# A minibinder against a *Methylocystis echinoides* ATPase domain

The target was a histidine kinase/HSP90-like ATPase domain-containing protein from *Methylocystis echinoides*, possibly represented by a single domain.

Target sequence: MTIAGPDPSGGEWRRTFDGEREGIRLSLAWIEEIAQGLDLAEDQFYALRLCAEELITNSVLHNAGRARNGDRLHLRLTLAAQADRVALTVEDNGAYFDIVSAPAKTADQPLDQLQPGGLGVGLVKRFASRLDYAQTEFGNKVVAAFYRPP

Starting binder sequence: MRPMLRLLVEIAREYYEERGLDVDDPLADPSADEVRRRALVLRALDEFPDFADYVLERLARRRRR

The two are predicted to dock like this:
């Protein structure tokens, strides 16, 4: 599918993927294709890709492909672009989990005490300009925003 | 392993090597899981104020290749 061409003043793209390994790959490719068509600063482009990889992979692997009601896990992704920022919204219908507020393990802890997922939020927080979580009717919603550098 | 995380680990090792700094060998273990690899990157981010900019610059160089 051809994705809309570059419009530095913005746009919004939304798509649903199956929440499994192939869905991870397809969703990341979808984000990259849109982002390459946008007039993003290089810092925005790479920060977006890094955070998308961590957030999407965390959603799928944390839920082991299952929604909270036992059905298949689905990812609902929204990419929204404006002249000075781009935002990625990652929604899943998994068990409620506030990844943003969860206790983040710091890198100074012994390695045998680290848990999966905790350091991934640390990476996202270091590269995203803003990170927010909400519970919705669909499930979990995480919004990561990336502002254009001056 | 995740492509972006793998690139971040490689960039962290390059950062340490260029500055003659010791890399934490247990975190450089090829069998180390993603948790340990993220720890390496986060420690570099915490210890070195210029590391985040270094990462973004190196990622941009790798794309242009």
């Amino acid at each position: 599918m051809t994705i809309a061409g570059p419009d530095p003043s913005g746009g919004e793209w939304r798509r649903t993927f199956d929440g499994e390994r192939e869905g991870i790959r397809l969703s990341l490719a979808w984000i990259e294709e849109i982002a390459q068509g946008l007039d993003l600063a290089e810092d925005q482009f790479y920060a977006l890709r890094l955070c998308a990889e961590e957030l999407i992979t965390n959603s799928v692997l944390h839920n082991a492909g299952r929604a909270r009601n036992g059905d298949r896990l689905h990812l609902r992704l929204t990419l929204a672009a404006q002249a000075d920022r781009v935002a990625l919204t990652v929604e899943d219908n998994g068990a409620y989990f506030d990844i943003v507020s969860a206790p983040a393990k710091t890198a100074d802890q012994p390695l045998d005490q680290l848990q999966p997922g905790g350091l991934g939020v640390g990476l996202v927080k270091r590269f995203a300009s803003r990170l927010d979580y909400a519970q919705t009717e669909f499930g979990n919603k995480v919004v990561a925003a990336f502002y254009r550098p001056p | 392993m995740r492509p972006m995380l793998r690139l971040l680990v490689e960039i962290a090792r390059e950062y340490y090597e260029e500055r003659g700094l010791d890399v934490d060998d247990p975190l450089a273990d090829p069998s180390a899981d993603e948790v340990r690899r993220r720890a390496l990157v986060l420690r570099a981010l915490d210890e070195f104020p210029d590391f985040a900019d270094y990462v973004l610059e190196r990622l941009a160089r790798r794309r242009r290749r």

All structures and binding effects described here were computed, and none was measured in the laboratory.

## The binder's first two helices and its loops

With leucine in place of Met4 in the binder's first helix, predicted binding stayed about level with that of the parent, the best design so far. The edit kept the position hydrophobic, and neither form had a reliable placement on the target.

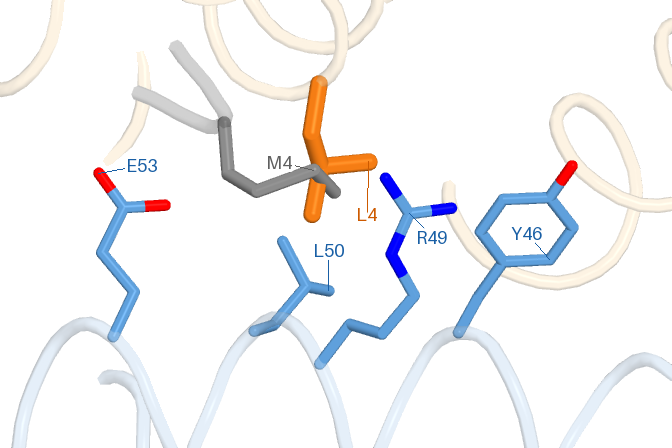
Leucine in place of binder Met4 near target Tyr46, Arg49, Leu50 and Glu53, with the old side chain gray, the new one orange and target residues blue. These views use one predicted model apiece and draw its polar contacts as dashes; the text follows the consensus of the predictions, so the two can differ.

Modeling suggested that lysine in place of Leu45 in the binder's second helix, together with isoleucine in place of Arg63 in its tail, loosened binding. One edit added a charge and the other removed one, but without a dependable pose the loss could not be traced to either.

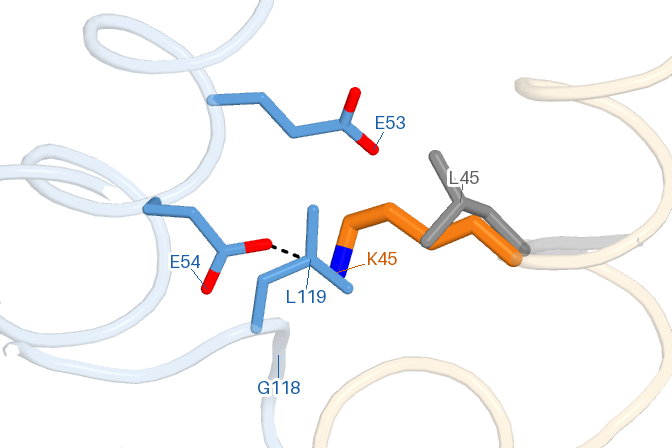
Lysine in place of binder Leu45 near target Glu53, Glu54 and Leu119, with the old binder laid onto the new pose.

Isoleucine in place of Val35, in the binder's second helix, was predicted to be a neutral change. It lengthened a branched hydrophobic side chain by one carbon and left the docking uncertain.

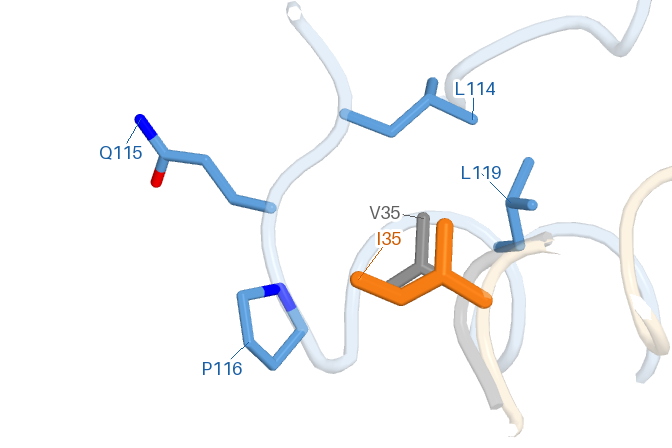
Isoleucine in place of binder Val35 near target Leu114, Pro116 and Leu119.

The candidate with methionine in place of binder Val35 performed on a par with the parent in the prediction. A longer, more flexible side chain also failed to settle the binder on the target.

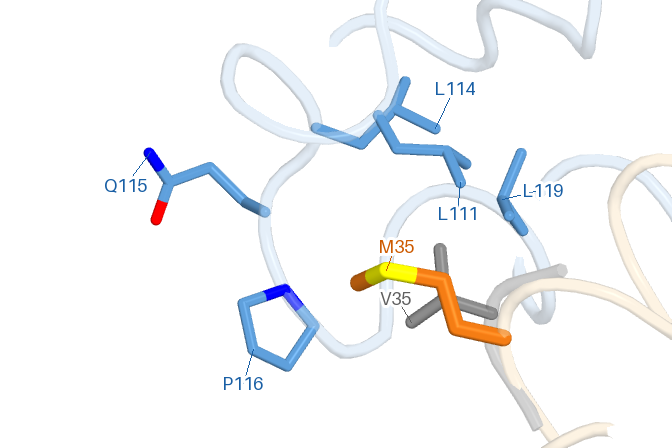
Methionine in place of binder Val35 near target Leu111, Leu114, Pro116 and Leu119.

When methionine was put in place of Leu27, in the loop between the binder's first two helices, expected binding hardly moved. This exchange of nonpolar residues produced no trustworthy interface.

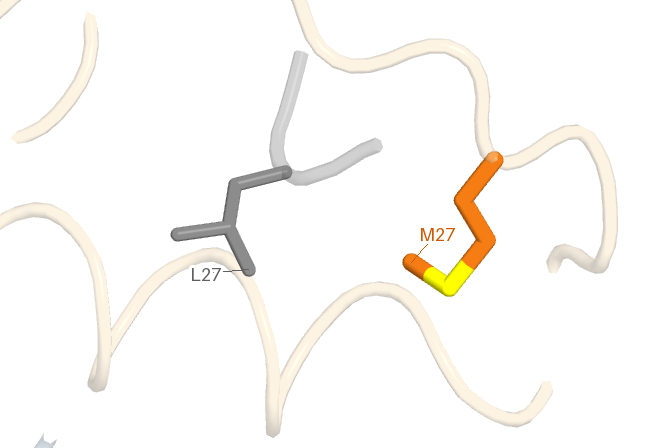
Methionine in place of binder Leu27, with the old binder laid onto the new pose and no target residue close enough to draw.

The model indicated that histidine in place of binder Leu27 left binding essentially unchanged. With the pose still unresolved, a polar ring in this loop was no more useful than a nonpolar chain.

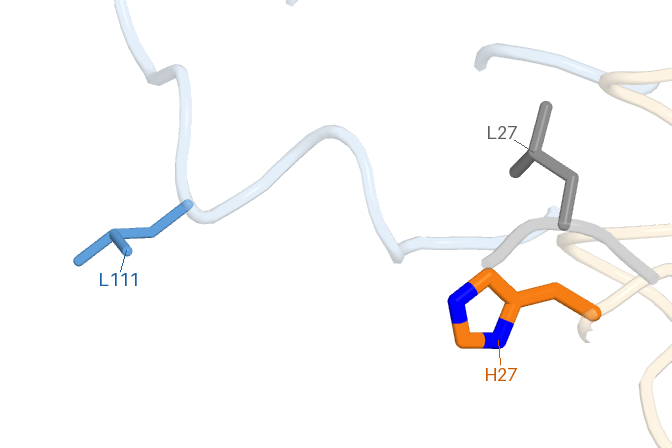
Histidine in place of binder Leu27 near target Leu111.

Asparagine in place of Arg36, in the binder's second helix, was probably neutral for predicted binding. A short amide replaced a long, positively charged side chain, and no contacts could be assigned with confidence to either.

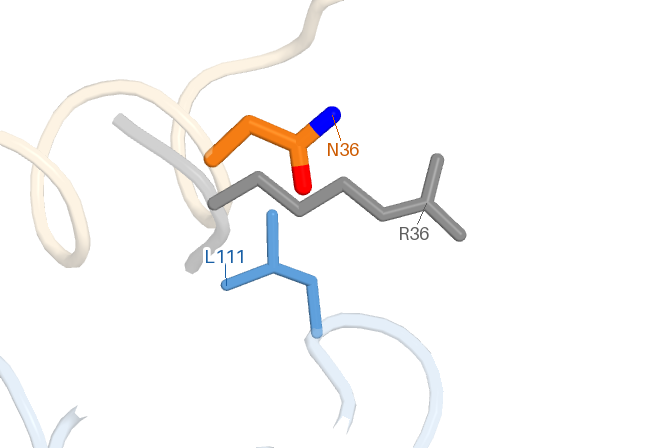
Asparagine in place of binder Arg36 near target Leu111.

The form with methionine in place of Leu42, further along that binder helix, roughly matched the parent in computed binding. Its placement remained uncertain, and the starting sequence continued as the parent.

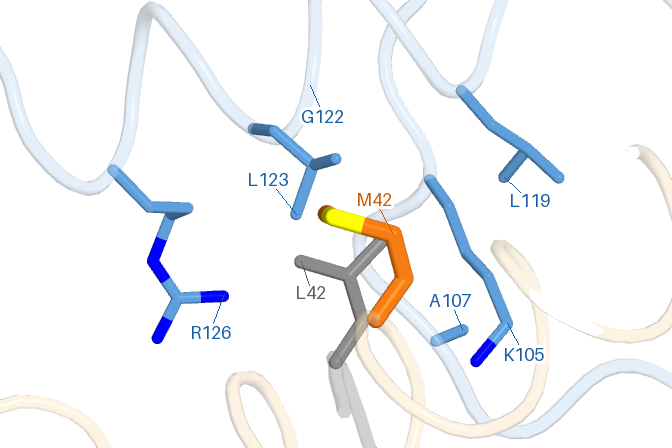
Methionine in place of binder Leu42 near target Leu119, Gly122, Leu123 and Arg126.

## Along the binder's helices

With serine in place of Asp46 in the binder's second helix and lysine in place of Leu59 in its third, predicted binding fell. The pair removed an acid and turned a hydrophobic position into a basic one, but no reliable contacts were available to explain the decline.

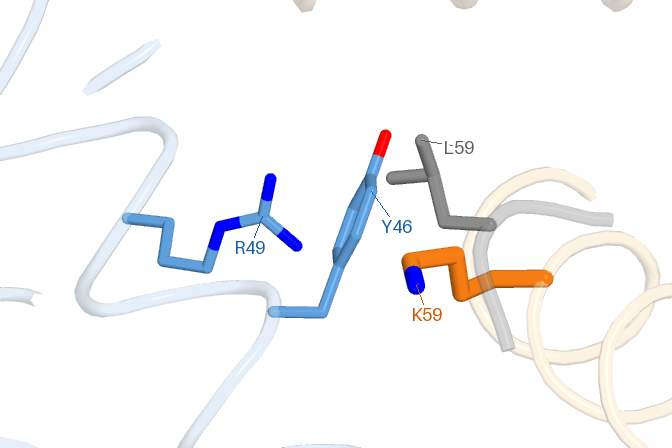
Lysine in place of binder Leu59 near target Tyr46 and Arg49.

The next candidate combined glutamate in place of binder Leu8, threonine in place of Ala39, isoleucine in place of Arg43 and tyrosine in place of Leu56, and modeling suggested looser binding. The edits spanned all three helices and yielded no settled pose, so their effects could not be separated.

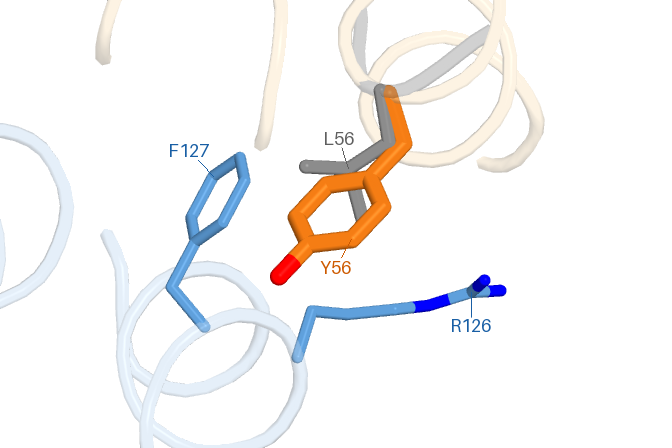
Tyrosine in place of binder Leu56 near target Arg126 and Phe127, with the old binder laid onto the new pose.

Arginine in place of Ala52, in the binder's third helix, was predicted to make a better binder. A well-defined pose emerged, in which the arginine hydrogen-bonded to the backbone of target Arg126 and lay against target Phe127. Unlike alanine, arginine can reach a backbone carbonyl while resting against an aromatic ring, and this combination plausibly anchored the binder. The candidate became the parent.

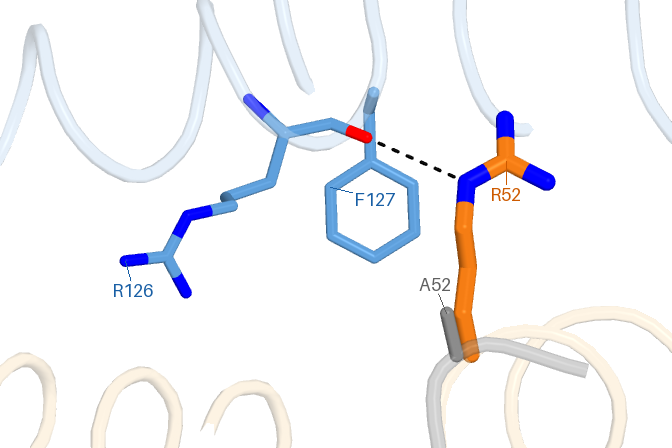
Arginine in place of binder Ala52 near target Arg126 and Phe127.

The form with alanine in place of binder Val35 outperformed the parent in the prediction and was carried forward. Valine had packed against target Leu114 and Pro116, whereas alanine only grazed target Leu111 and Leu119. Elsewhere, binder Arg52 gained a hydrogen bond to the backbone of target Phe127, and binder Arg63 lost its salt bridge to target Glu42.

The smaller, helix-favoring residue may have allowed the binder to seat more comfortably. Isoleucine and methionine had been neutral here, but they were tried before a pose was established and did not offer a direct test of size.

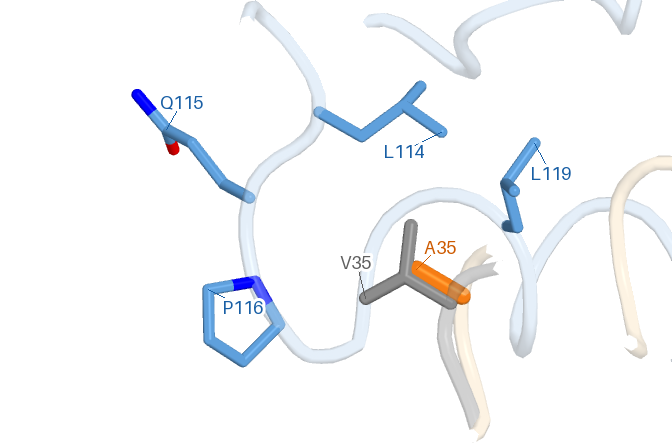
Alanine in place of binder Val35 near target Leu114, Pro116 and Leu119.

## The binder's helical faces and tail

With serine in place of binder Leu8, glutamine in place of Val55, tryptophan in place of Leu56 and tyrosine in place of Arg64, predicted binding dropped sharply. Ser8 gave up the leucine's packing on target Leu50 and hydrogen-bonded to target Tyr46. Gln55 also bonded to that tyrosine while keeping the valine's contact with target Phe127. Trp56 retained target Asp43 but exchanged Phe127 for Glu42, and Tyr64 lost the arginine's faint contact with that glutamate.

Binder Arg52 also lost its bond to the target Phe127 backbone. The new polar contacts apparently did not compensate for disrupted hydrophobic packing, although no single edit could be blamed.

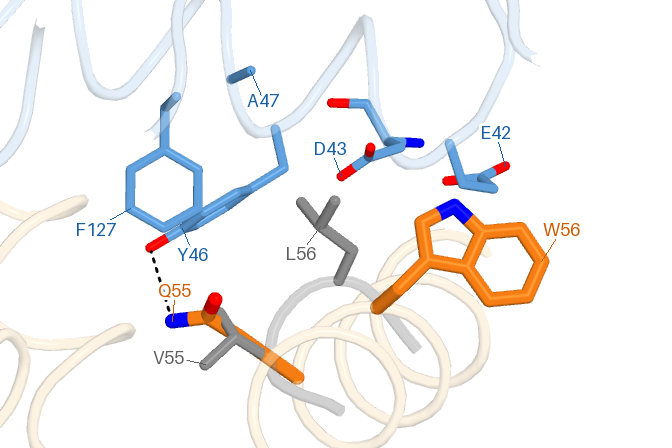
Tryptophan in place of binder Leu56 and glutamine in place of Val55 near target Glu42, Asp43, Tyr46 and Phe127.

Serine in place of binder Arg38, glycine in place of Ala39, proline in place of Leu59 and glycine in place of Ala60 together loosened modeled binding greatly. Arg38 had formed a salt bridge with target Glu54 and packed against target Leu119, Gly120 and Leu123, of which serine kept only Leu119. Position 39 touched the target only lightly in either form.

Pro59 lost the leucine's packing and backbone hydrogen bond with target Tyr46, Gly60 lost the alanine's contact with target Glu42, and binder Arg52 again lost its bond to the target Phe127 backbone. Proline and glycine tend to destabilize helices, which may have compounded these losses.

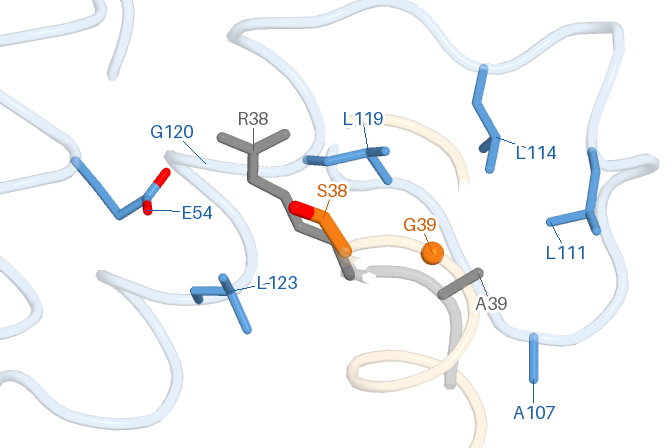
Serine in place of binder Arg38 and glycine in place of Ala39 near target Glu54, Leu119, Gly120 and Leu123.

Glutamine in place of binder Arg36, valine in place of Arg37, isoleucine in place of Leu42 and methionine in place of Leu59 were jointly predicted to give a better binder, and all four were retained. Gln36 gave up the arginine's contact with target Leu111, while position 37 had no persistent partner before or after. Ile42 kept the leucine's packing on target Gly122 and Leu123 but traded Leu119 for Arg126. Met59 still packed against target Tyr46, without the backbone hydrogen bond.

Contacts also shifted elsewhere. Binder Arg2 gained a salt bridge to target Glu53, which lost its hydrogen bonds to the backbone of binder Met4 and Leu5. Met4 exchanged target Arg49 for Glu54, and binder Leu56 reached target Tyr46. The gain may have reflected this overall adjustment and could not be credited to one edit.

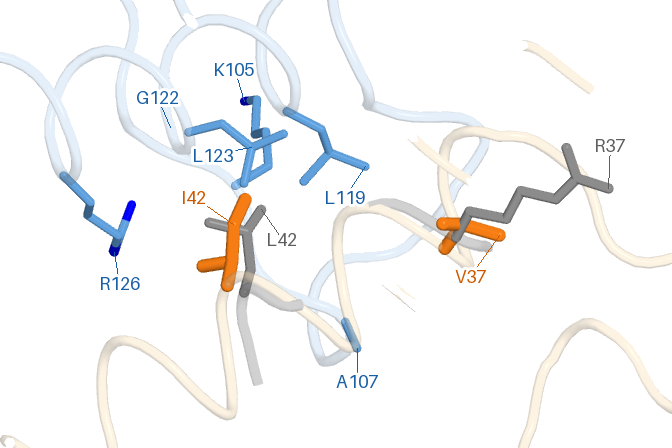
Isoleucine in place of binder Leu42 and valine in place of Arg37, shown with target Leu119, Gly122, Leu123 and Arg126.

The candidate with arginine in place of Glu57, in the binder's third helix, performed about as well as the parent in the prediction. Neither side chain had a lasting target contact, which probably explained why reversing the charge mattered little. The edit was not kept.

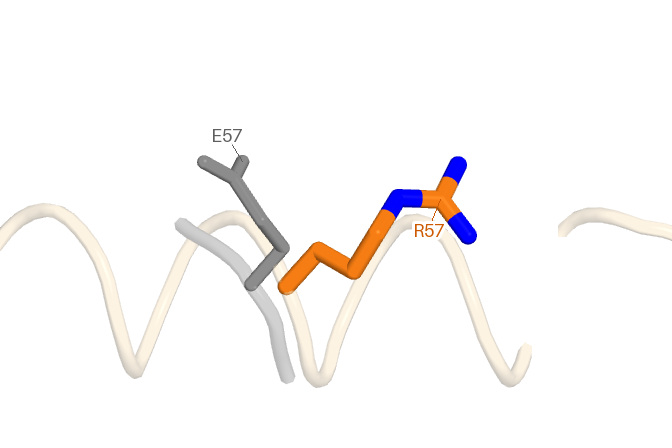
Arginine in place of binder Glu57, with no target residue close enough to draw.

With glutamine in place of binder Arg38 and phenylalanine in place of Arg64, predicted binding rose, and both edits were kept. Gln38 replaced the salt bridge to target Glu54 with a hydrogen bond and still packed against target Leu119 and Leu123, though no longer Gly120. Phe64 lost the arginine's salt bridge to target Glu42 and found no stable partner. Binder Met59 gained contact with target Leu50, while binder Arg63 left target Tyr46.

A neutral amide may have suited the partly hydrophobic surroundings of position 38. However, neither edit was tested alone, and the contacts did not fully explain the gain.

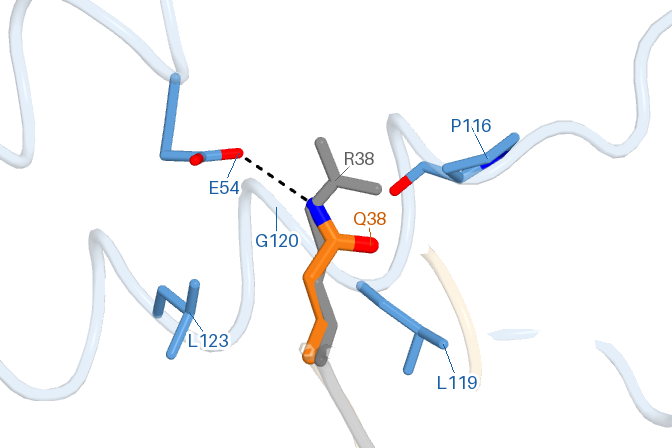
Glutamine in place of binder Arg38 near target Glu54, Leu119, Gly120 and Leu123.

## The complete interface

That last candidate was the best overall, with a confidently modeled interface and far better predicted binding than the starting design.

Final binder sequence: MRPMLRLLVEIAREYYEERGLDVDDPLADPSADEAQVQALVIRALDEFPDFRDYVLERMARRRFR

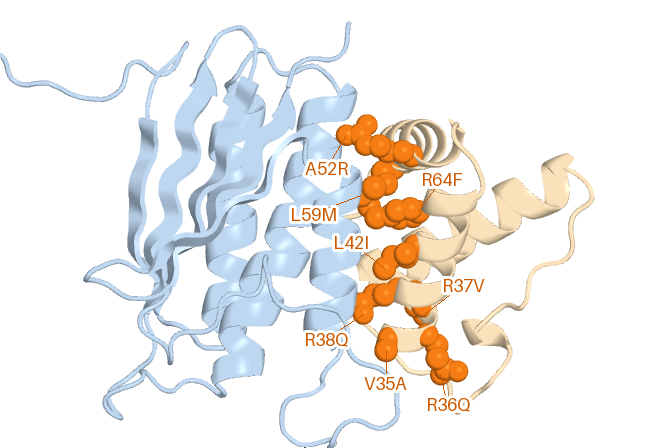
The final complex, with the target pale blue, the binder pale orange and side chains that differ from the start shown as orange spheres.

The predictions favored arginine at binder position 52, packed against target Phe127 and hydrogen-bonded to the backbone of target Arg126 and Phe127. They also favored a small residue at binder position 35. These were the two gains isolated by single edits.

Hydrophobic side chains carried much of the remaining modeled interface. Binder Val41 and Ile42 covered target Leu123, while binder Leu45, Val55 and Leu56 gathered around target Phe127. Binder Leu56, Met59 and Ala60 met target Tyr46, and binder Met4, Leu8 and Met59 met target Leu50. Polar residues complemented this packing: binder Arg2 paired with target Glu53 and Glu54, binder Asp46 paired with target Arg126, and binder Gln38 hydrogen-bonded to target Glu54 while resting on its neighboring leucines, Leu119 and Leu123.

The predictions disfavored combinations that put polar or charged residues at binder positions 8, 45, 55 or 59, large aromatics at 56, serine at 38 or 46, or glycine and proline within the contacting helices. Because those edits were tested only in groups, each was a caution rather than an established individual cause.